# Antibody Fv design against a Thalassotalea DUF4177 domain-containing protein

Target sequence: MAATWQYKTLRFDKKQFISGRLDLSLLDDKLNAYGEMGWELVSLDTNSSVFGTDIAAVAVFKRLTT

Starting Fv (heavy chain H:, light chain L:, each numbered sequentially): VH: QVQLQESGPGLVEPSGTLSLTCAVSGGKMLVVDLFTWVRQTPGTGLEWIGEIDLEGNTTYNPSLKSRVTISVDKSKNQFSLKLSSVIAADTAAYYCARSIELDKALEYWGQGTLVTVSS VL: DIQMTQSPSSLSASVGDRVSITCRASQNIGNDLNWYQQKPGKAPKLLINAASILQSGVPSRVSGSGSGTDFTLTISSLQSEDFATYYCQQDYSKVFTFGQGTKVEIK

Predicted structure:
Amino acid sequence: MAATWQYKTLRFDKKQFISGRLDLSLLDDKLNAYGEMGWELVSLDTNSSVFGTDIAAVAVFKRLTT
Amino acid sequence: QVQLQESGPGLVEPSGTLSLTCAVSGGKMLVVDLFTWVRQTPGTGLEWIGEIDLEGNTTYNPSLKSRVTISVDKSKNQFSLKLSSVIAADTAAYYCARSIELDKALEYWGQGTLVTVSS
Amino acid sequence: DIQMTQSPSSLSASVGDRVSITCRASQNIGNDLNWYQQKPGKAPKLLINAASILQSGVPSRVSGSGSGTDFTLTISSLQSEDFATYYCQQDYSKVFTFGQGTKVEIK
């Protein structure tokens, strides 16, 4: 029996107020919450500004539908 | 088994404030959760009012934005709706609902509560 | 706002019939389309998300298809528990909107 998958993409751009960097602690909390719901992280890529700071992360998740 | 239950006065005077609370049970509110209010009348059907996350970030239906406040209280596992300056057209069944940021479809709904605006 | 238009507004059918309900968005929404079932006195129940993904516990006779602006909910062999009102809803924009509903009645 072949597994079937649902895929979802999430853009994460929440910044820490003082540093202006992506809030990685919040991102970790979200990733773990999704994992408990059965979503597996497939990929996580960051986009950077011309000044080298990360603007956002784009995550792709999958979860079994069957 | 996450469950949602609306509570609040079923009757509100015109120009007053409609105030409802949604209690979440069967699980804690999570950082990925979105908490939503929807209302329904036979004449207007289902109307999305707005949503809030645990950080307090809100998005409101533009048609209601000037009169709507949605709040969340993580310690009580509750979120709330206030609609000010109510009129007869605000008479509706009000539902609370829950989704997650990753998949915004409204998977969990309360049973709904009728709020009547009458003079 | 993205307007969602359902068709028909109501239909009458018998147990065992195949029924289809359409939903048209006023702009391209990709597959960001959900279907709900509502019975009298009850809250809506999510059936399908992302145009075609069945929710847990939804029978396989229910299916969704379409993308862009035109979407279809199909019940391949109608059962007594399927007599209800069905709503489409887009979550493409930050402001969600619902179709006006389609009532499926027993013939």

All structures and binding changes here come from a computational model that judges predicted interfaces, and none has been measured.

## H:E55Q

The first candidate swaps an acid for an amide in CDR-H2, where H:E55 only grazes the target's K14 and L26 (target residues carry no prefix). Predicted affinity is essentially unchanged, so the starting design remains the baseline.

The glutamine brushes L26 and K30. Neither side chain makes firm contact here, which probably explains why the charge matters so little.

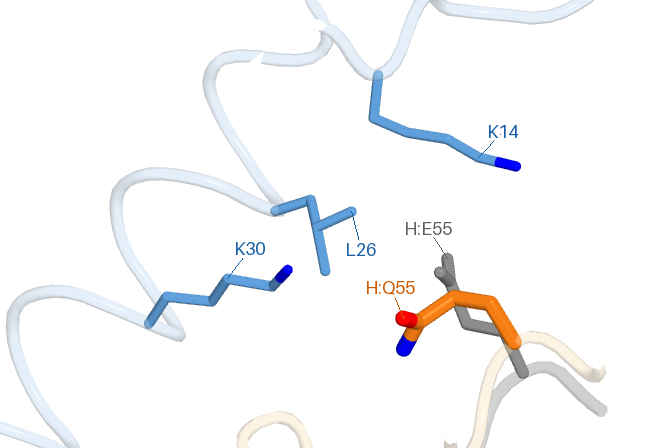
H:E55Q near K14, L26 and K30, with the old side chain gray, the new one orange and target residues blue. Each close-up shows one of several predicted models, with close polar atoms joined by dashes; the text follows the consensus of the predictions, so the two can differ.

## H:V32D, H:I100Y and H:L102E

H:V32 in CDR-H1 rests against the helical residues K30, A33 and Y34. In CDR-H3, H:I100 lies on Y34 and M37, while H:L102 nestles among K8, Y34, W39 and F61 and makes a backbone hydrogen bond to Y34. Replacing all three is predicted to impair binding severely, and the candidate is dropped.

The model cannot place this Fv with confidence. Burying carboxylates against largely nonpolar surfaces is a likely cost, though the tyrosine's bulk could also contribute.

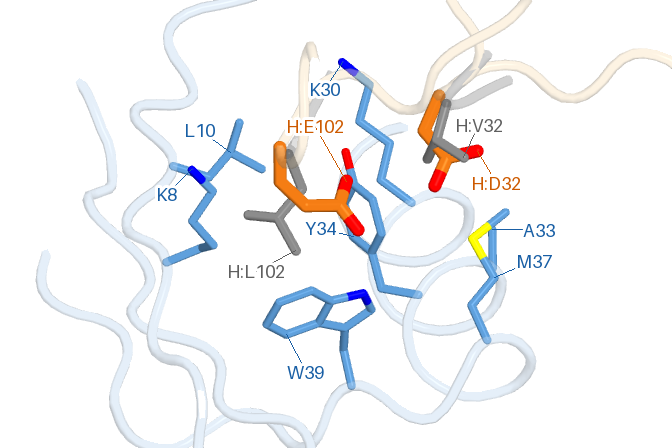
H:L102E and H:V32D laid onto the earlier pose, with K8, K30, Y34 and W39 among the target residues shown.

## H:I100T

This change puts a smaller, more polar side chain where H:I100 meets Y34 and M37. Predicted affinity rises, making this the new baseline.

Threonine keeps both contacts, and nearby H:D103 gains a salt bridge with R63. Because threonine is β-branched like isoleucine, it may preserve the local shape while letting CDR-H3 settle a little differently.

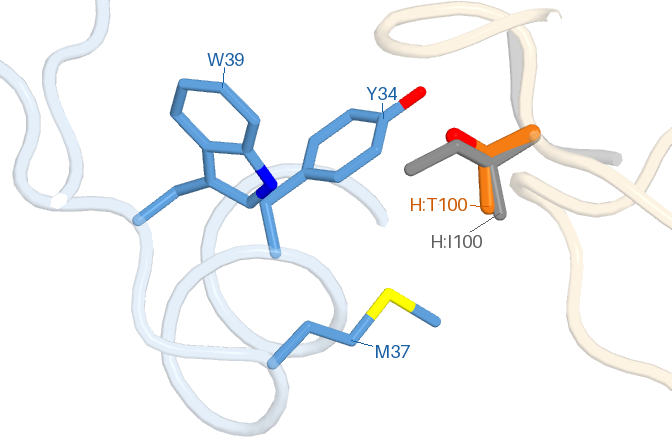
H:I100T beside Y34, M37 and W39.

## H:D33K and H:L102M

H:D33 in CDR-H1 makes only glancing contact with M37, whereas H:L102 fills the pocket formed by K8, Y34, W39 and F61. With lysine and methionine in their places, predicted affinity falls sharply. Neither is kept.

No reliable binding arrangement emerges. Flexible methionine may fit the pocket less well than leucine, or the new lysine may be unwelcome near a face that already carries K30. The pair cannot separate these explanations.

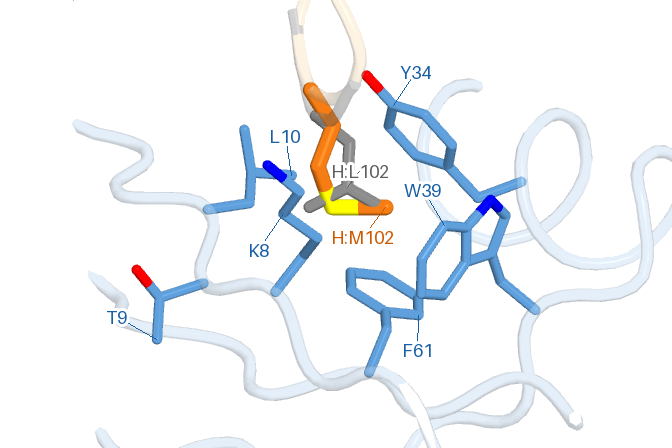
H:L102M among K8, T9, L10, Y34, W39 and F61.

## H:E101F

H:E101 in CDR-H3 forms a salt bridge with K30. Substituting phenylalanine is predicted to impair binding greatly, so the glutamate stays.

The modelled complex becomes uncertain, and this time a single change is responsible. Although L10 and Y34 are close by, a ring cannot pair with the lysine's charge and may be too bulky for the space.

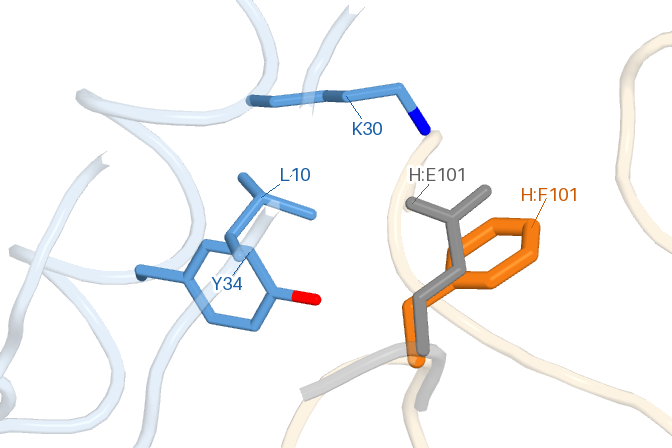
H:E101F with L10, K30 and Y34.

## H:V32D, H:T100M and L:N49S

H:V32 sits against K30, A33 and Y34, and H:T100 against Y34 and M37. The framework residue L:N49 hydrogen-bonds to Q6 on a target strand. The three changes bring a steep fall in predicted affinity, and the baseline stands.

Again there is no trustworthy pose to inspect. H:V32D has now appeared in two badly disrupted candidates, which suggests that this helical patch disfavors an acid. Both carry other changes, however, and the shorter serine may also fail to reach Q6.

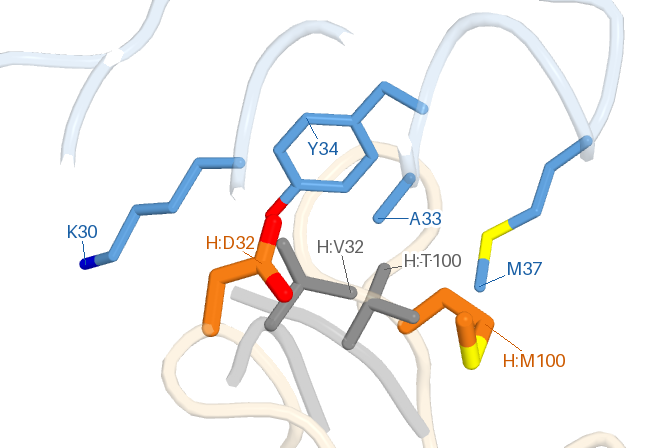
H:V32D and H:T100M laid onto the earlier pose, beside K30, A33, Y34 and M37.

## H:E55Q, H:N57D and L:Q55E

In CDR-H2, H:E55 skims K14 and L26, and H:N57 has no lasting contact with the target. Nor does L:Q55 in CDR-L2. Together the changes are predicted to improve binding, and all three enter the baseline.

H:D57 forms a salt bridge with the loop residue K14, as does the unchanged H:D53. H:Q55 now lies against L26 and hydrogen-bonds to K30, while L:E55 stays clear of the target. Elsewhere, H:E101 gains a backbone hydrogen bond to Y34, H:T100 leaves Y34, and L:I53 leaves T65.

Since H:E55Q alone was neutral, the gain seems to need its companions. Plausibly, moving the negative charge from H:55 to H:57 lets CDR-H2 engage K14 properly.

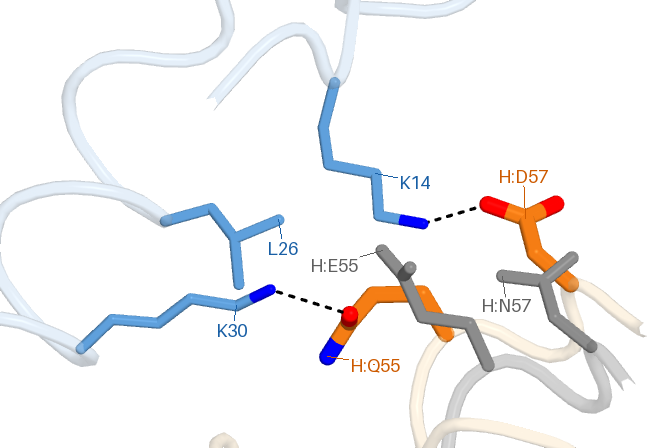
H:E55Q and H:N57D with K14, L26 and K30.

## H:F35Y and H:D103L

H:F35 in CDR-H1 does not engage the target, but H:D103 in CDR-H3 has salt bridges with both K8 and R63. With tyrosine and leucine at these positions, predicted affinity rises. Both are carried forward.

H:L103 leans on K8, and L:D32 in CDR-L1 takes over the salt bridge to that lysine. A lysine has a greasy stem and a charged tip, so this arrangement may satisfy both parts. H:Y35 makes no direct contact, and its share of the gain is unknown.

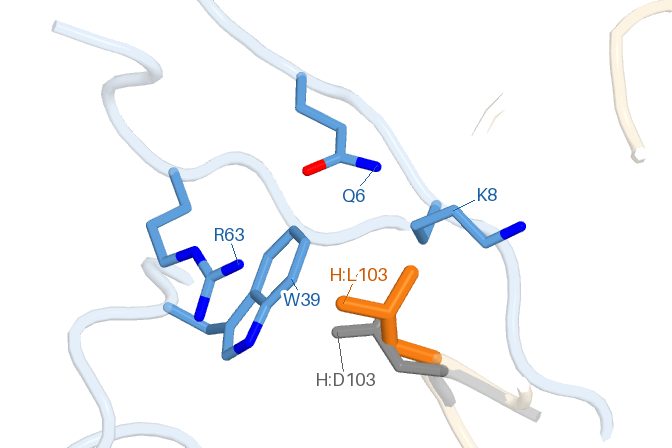
H:D103L near Q6, K8, W39 and R63.

## H:D33F, L:D32E and L:K94S

Of these three residues, only L:D32 holds the target in the current baseline, through its bridge to K8. H:D33 and the CDR-L3 residue L:K94 have no persistent partner. The candidate leaves predicted affinity about level and is not adopted.

H:F33 reaches M37, H:V31 picks up L26, and H:T100 shifts from M37 to Y34. However, L:E32 loses K8, and H:Q55 loses its hydrogen bond to K30. L:S94 remains out of contact. The added packing may simply offset the lost polar interactions.

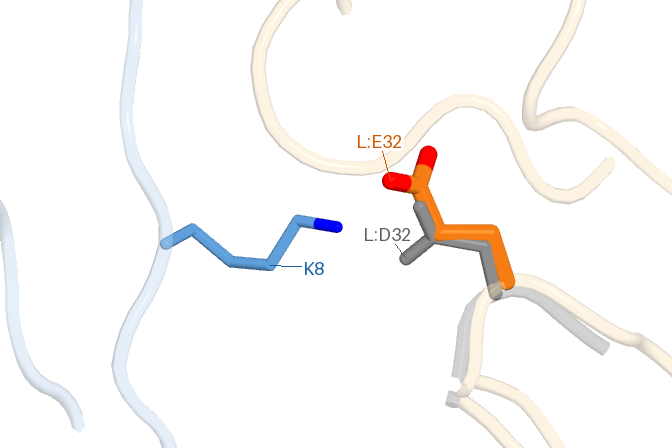
L:D32E and the target's K8.

## L:F96H

L:F96 in CDR-L3 has no consistent contact with the target. Histidine here makes no appreciable difference to predicted binding, so the phenylalanine remains.

The new ring does not reach the target either, which is probably why the swap is tolerated.

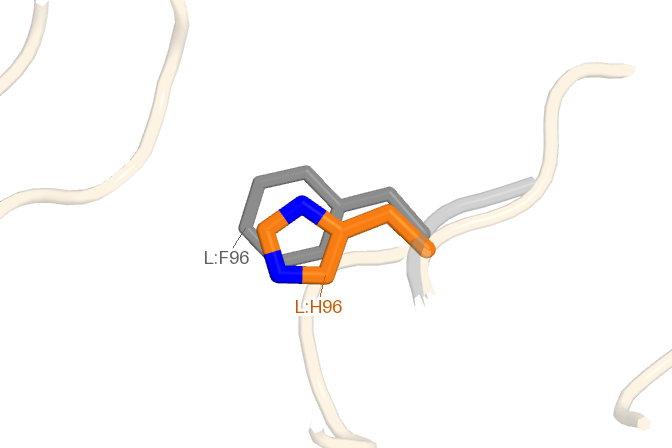
L:F96H, with no target residue close enough to draw.

## H:D33F and L:K94S

This pair replaces two residues that lack a regular target partner and leaves L:D32 in place. Predicted affinity holds steady, as does the baseline.

H:F33 again meets M37, while L:S94 meets nothing. H:V31 adds contact with L26, H:E101 with L10 and H:L103 with W39, but the H:Q55 hydrogen bond to K30 disappears. The outcome matches the version that included L:D32E, suggesting that the light-chain bridge to K8 contributes little in this setting.

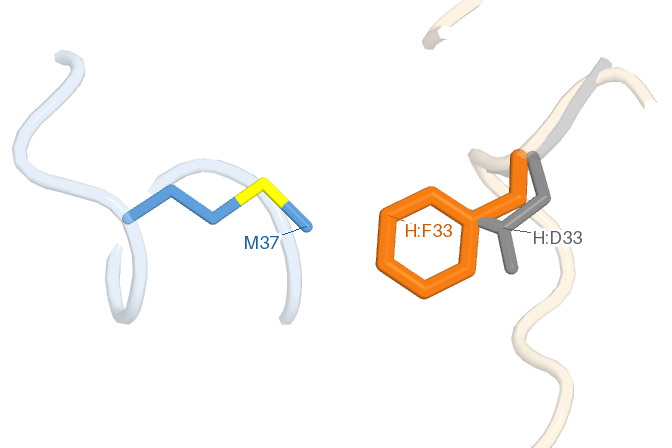
H:D33F next to M37.

## H:D33F and L:D32E

Here the noncontacting H:D33 changes along with L:D32, the partner of K8, while L:K94 is retained. Binding is predicted to stay much the same, and neither change is taken up.

H:F33 touches M37, and L:E32 lets go of K8. New packing appears between H:V31 and L26, H:T100 and Y34, and H:E101 and L10, while H:Q55 again loses its bond to K30. Comparison with the earlier triple indicates that L:K94S has little effect.

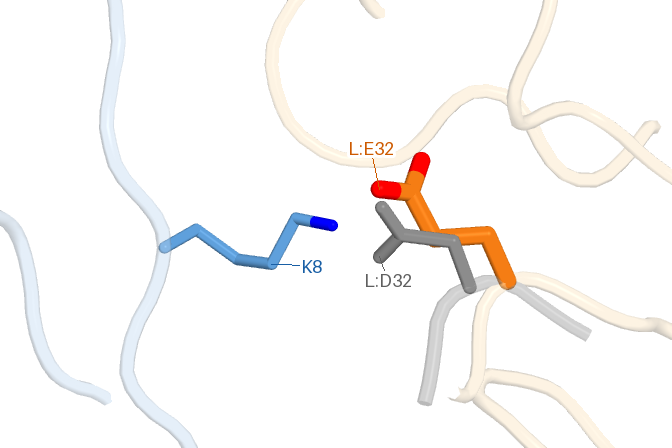
L:D32E shown with K8.

## H:D33F, H:T59N and L:D32E

The same pair is now joined by a change at H:T59 in CDR-H2. Like H:D33, it has no stable target contact, whereas L:D32 pairs with K8. There is no clear shift in predicted affinity, and the baseline is retained.

H:N59 stays off the target, and L:E32 merely brushes K8. H:F33 contacts M37 as H:V32 loses it, and the other gains and losses repeat those of the previous candidate. Every H:D33F candidate gives up the H:Q55 bond to K30, so the ring appears to rearrange contacts without a net benefit.

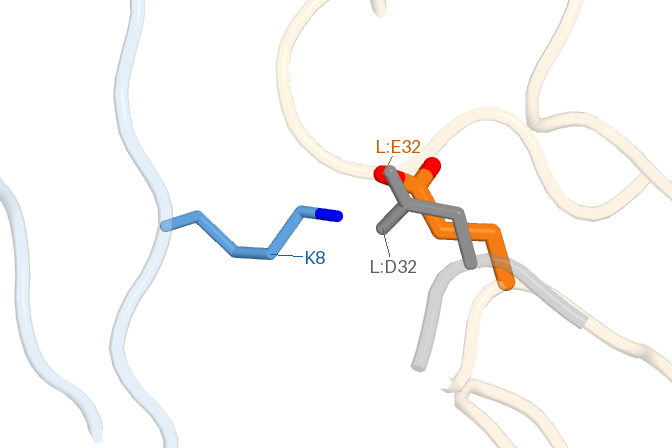
L:D32E in relation to K8.

## H:D57N and L:D32E

Both original aspartates form salt bridges, H:D57 with K14 and L:D32 with K8. Changing them is predicted to impair binding, so both stay.

Neither replacement holds its lysine. H:D53 also loses K14, and H:Q55 loses both L26 and K30. H:V31 gains L26 and H:T100 gains Y34, apparently without making up the difference. Since L:D32E was tolerated in other combinations, H:D57N is the likelier cause, and the aspartate may anchor much of CDR-H2.

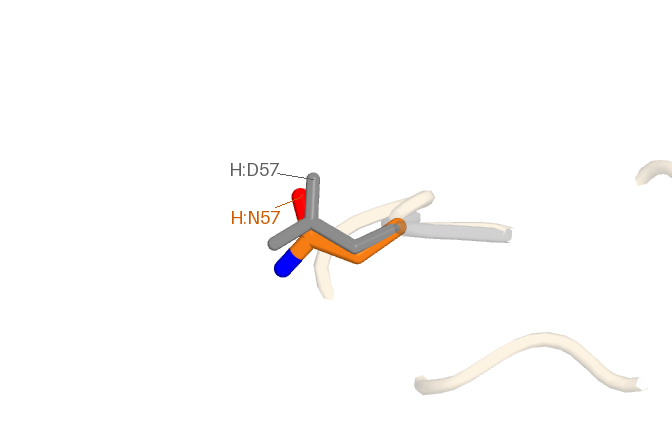
H:D57N with the old binder laid onto the new pose and no target residue close enough to draw.

## L:V95P

L:V95 is a CDR-L3 residue that does not engage the target. With proline there, predicted affinity is effectively unaltered, and the valine is kept.

Proline makes no target contact either. It restricts the backbone, but this part of the loop seems to have little bearing on the interface.

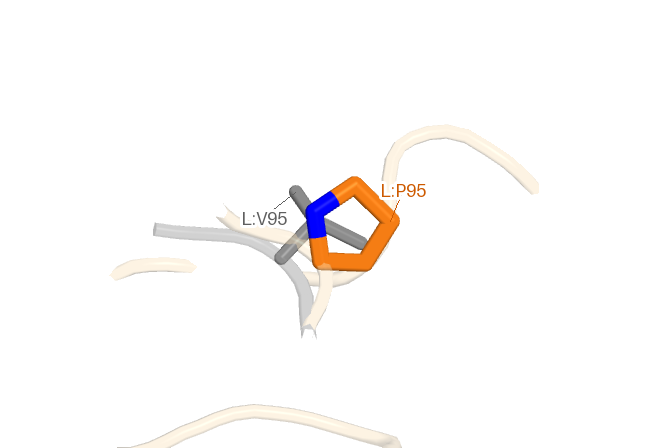
L:V95P, with no target residue near enough to show.

## H:Q55E, H:L106F and L:E55Q

H:Q55 lies against K14 and L26 and hydrogen-bonds to K30. H:L106 in CDR-H3 and L:E55 have no enduring target contacts. Predicted affinity falls when all three change, and the candidate is set aside.

H:E55 retains only L26, while H:F106 and L:Q55 remain out of contact. L:D32 loses its bridge to K8, though H:V31 gains L26 and H:T100 gains Y34.

Glutamate and glutamine were interchangeable at H:55 before H:D57 arrived, so another acid may now crowd the loop with negative charge. Indirect effects from the other two changes are also possible.

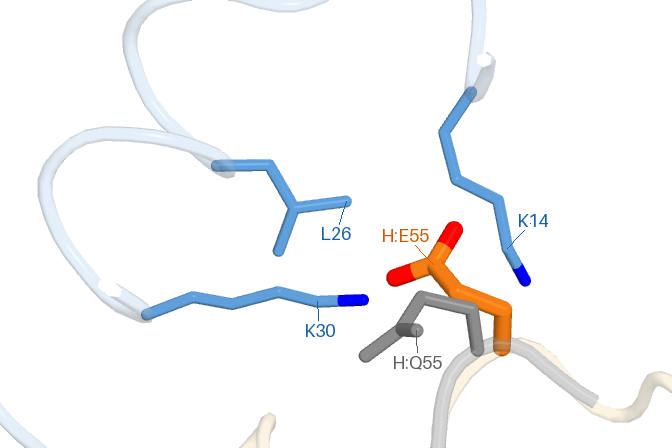
H:Q55E among K14, L26 and K30.

## H:L102V, H:L103V and L:N49G

All three side chains get smaller. H:L102 contacts K8, L10, Y34, W39 and F61, with a backbone hydrogen bond to Y34. H:L103 rests on K8, and L:N49 hydrogen-bonds to Q6. The combination is predicted to impair binding heavily and is discarded.

H:V102 keeps the same neighbors and backbone bond, H:V103 moves from K8 to W39, and glycine leaves Q6 without its hydrogen bond. Valine may touch the pocket walls without filling the space, but the losses at K8 and Q6 could matter as well.

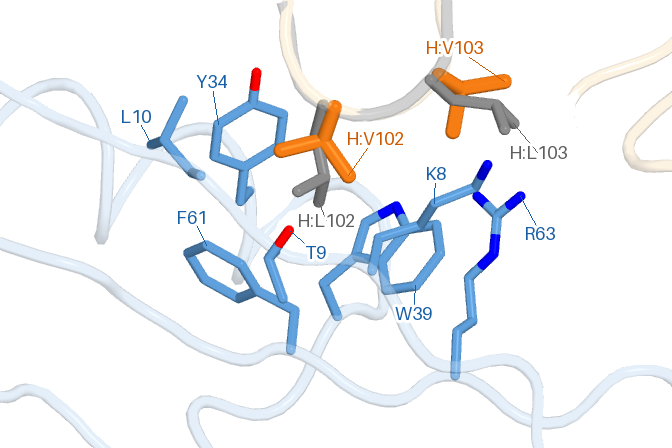
H:L102V and H:L103V with K8, L10, Y34, W39, F61 and R63 among the surrounding residues.

## The final design and what the target favors

The best design carries H:F35Y, H:E55Q, H:N57D, H:I100T, H:D103L and L:Q55E. Its interface is modelled with confidence, and its predicted affinity is far above that of the starting Fv.

Final sequence: VH: QVQLQESGPGLVEPSGTLSLTCAVSGGKMLVVDLYTWVRQTPGTGLEWIGEIDLQGDTTYNPSLKSRVTISVDKSKNQFSLKLSSVIAADTAAYYCARSTELLKALEYWGQGTLVTVSS VL: DIQMTQSPSSLSASVGDRVSITCRASQNIGNDLNWYQQKPGKAPKLLINAASILESGVPSRVSGSGSGTDFTLTISSLQSEDFATYYCQQDYSKVFTFGQGTKVEIK

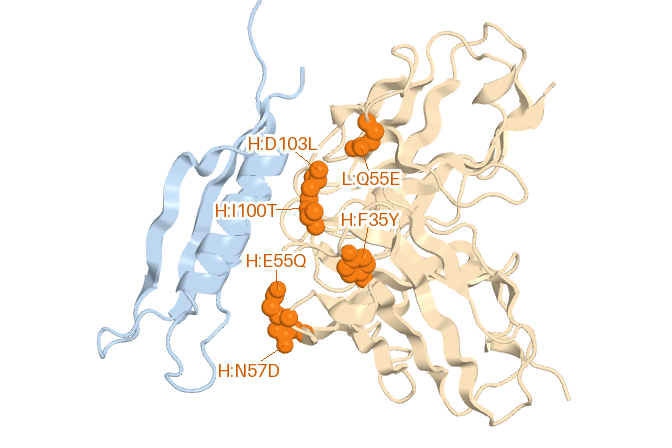
The final complex, with the target pale blue, the binder pale orange and side chains that differ from the start as orange spheres.

The predictions favor a nonpolar core with well-placed partners for the target's lysines. H:L102 occupies the pocket lined by K8, L10, Y34, W39 and F61. Every candidate replacing it fares far worse, though always with other changes present. Along the helix, H:V31 and H:V32 cover the stretch from D29 to M37, and compact threonine is preferred to isoleucine at H:100.

Around that core, the modelled interface pairs K30 with H:E101 and the neutral amide of H:Q55, and K14 with the aspartates H:D53 and H:D57. K8 accepts leucine at H:103 alongside L:D32, although that salt bridge looks dispensable. L:N49 supplies a hydrogen bond to Q6, with L:I53 packed beside it.

The predictions argue most directly against phenylalanine at H:101. They also caution against acids at H:32 or H:102, shrinking the CDR-H3 leucines together with L:N49, and removing the charge at H:57. Extra bulk at H:33 and the changes tried in CDR-L3 offer no predicted gain.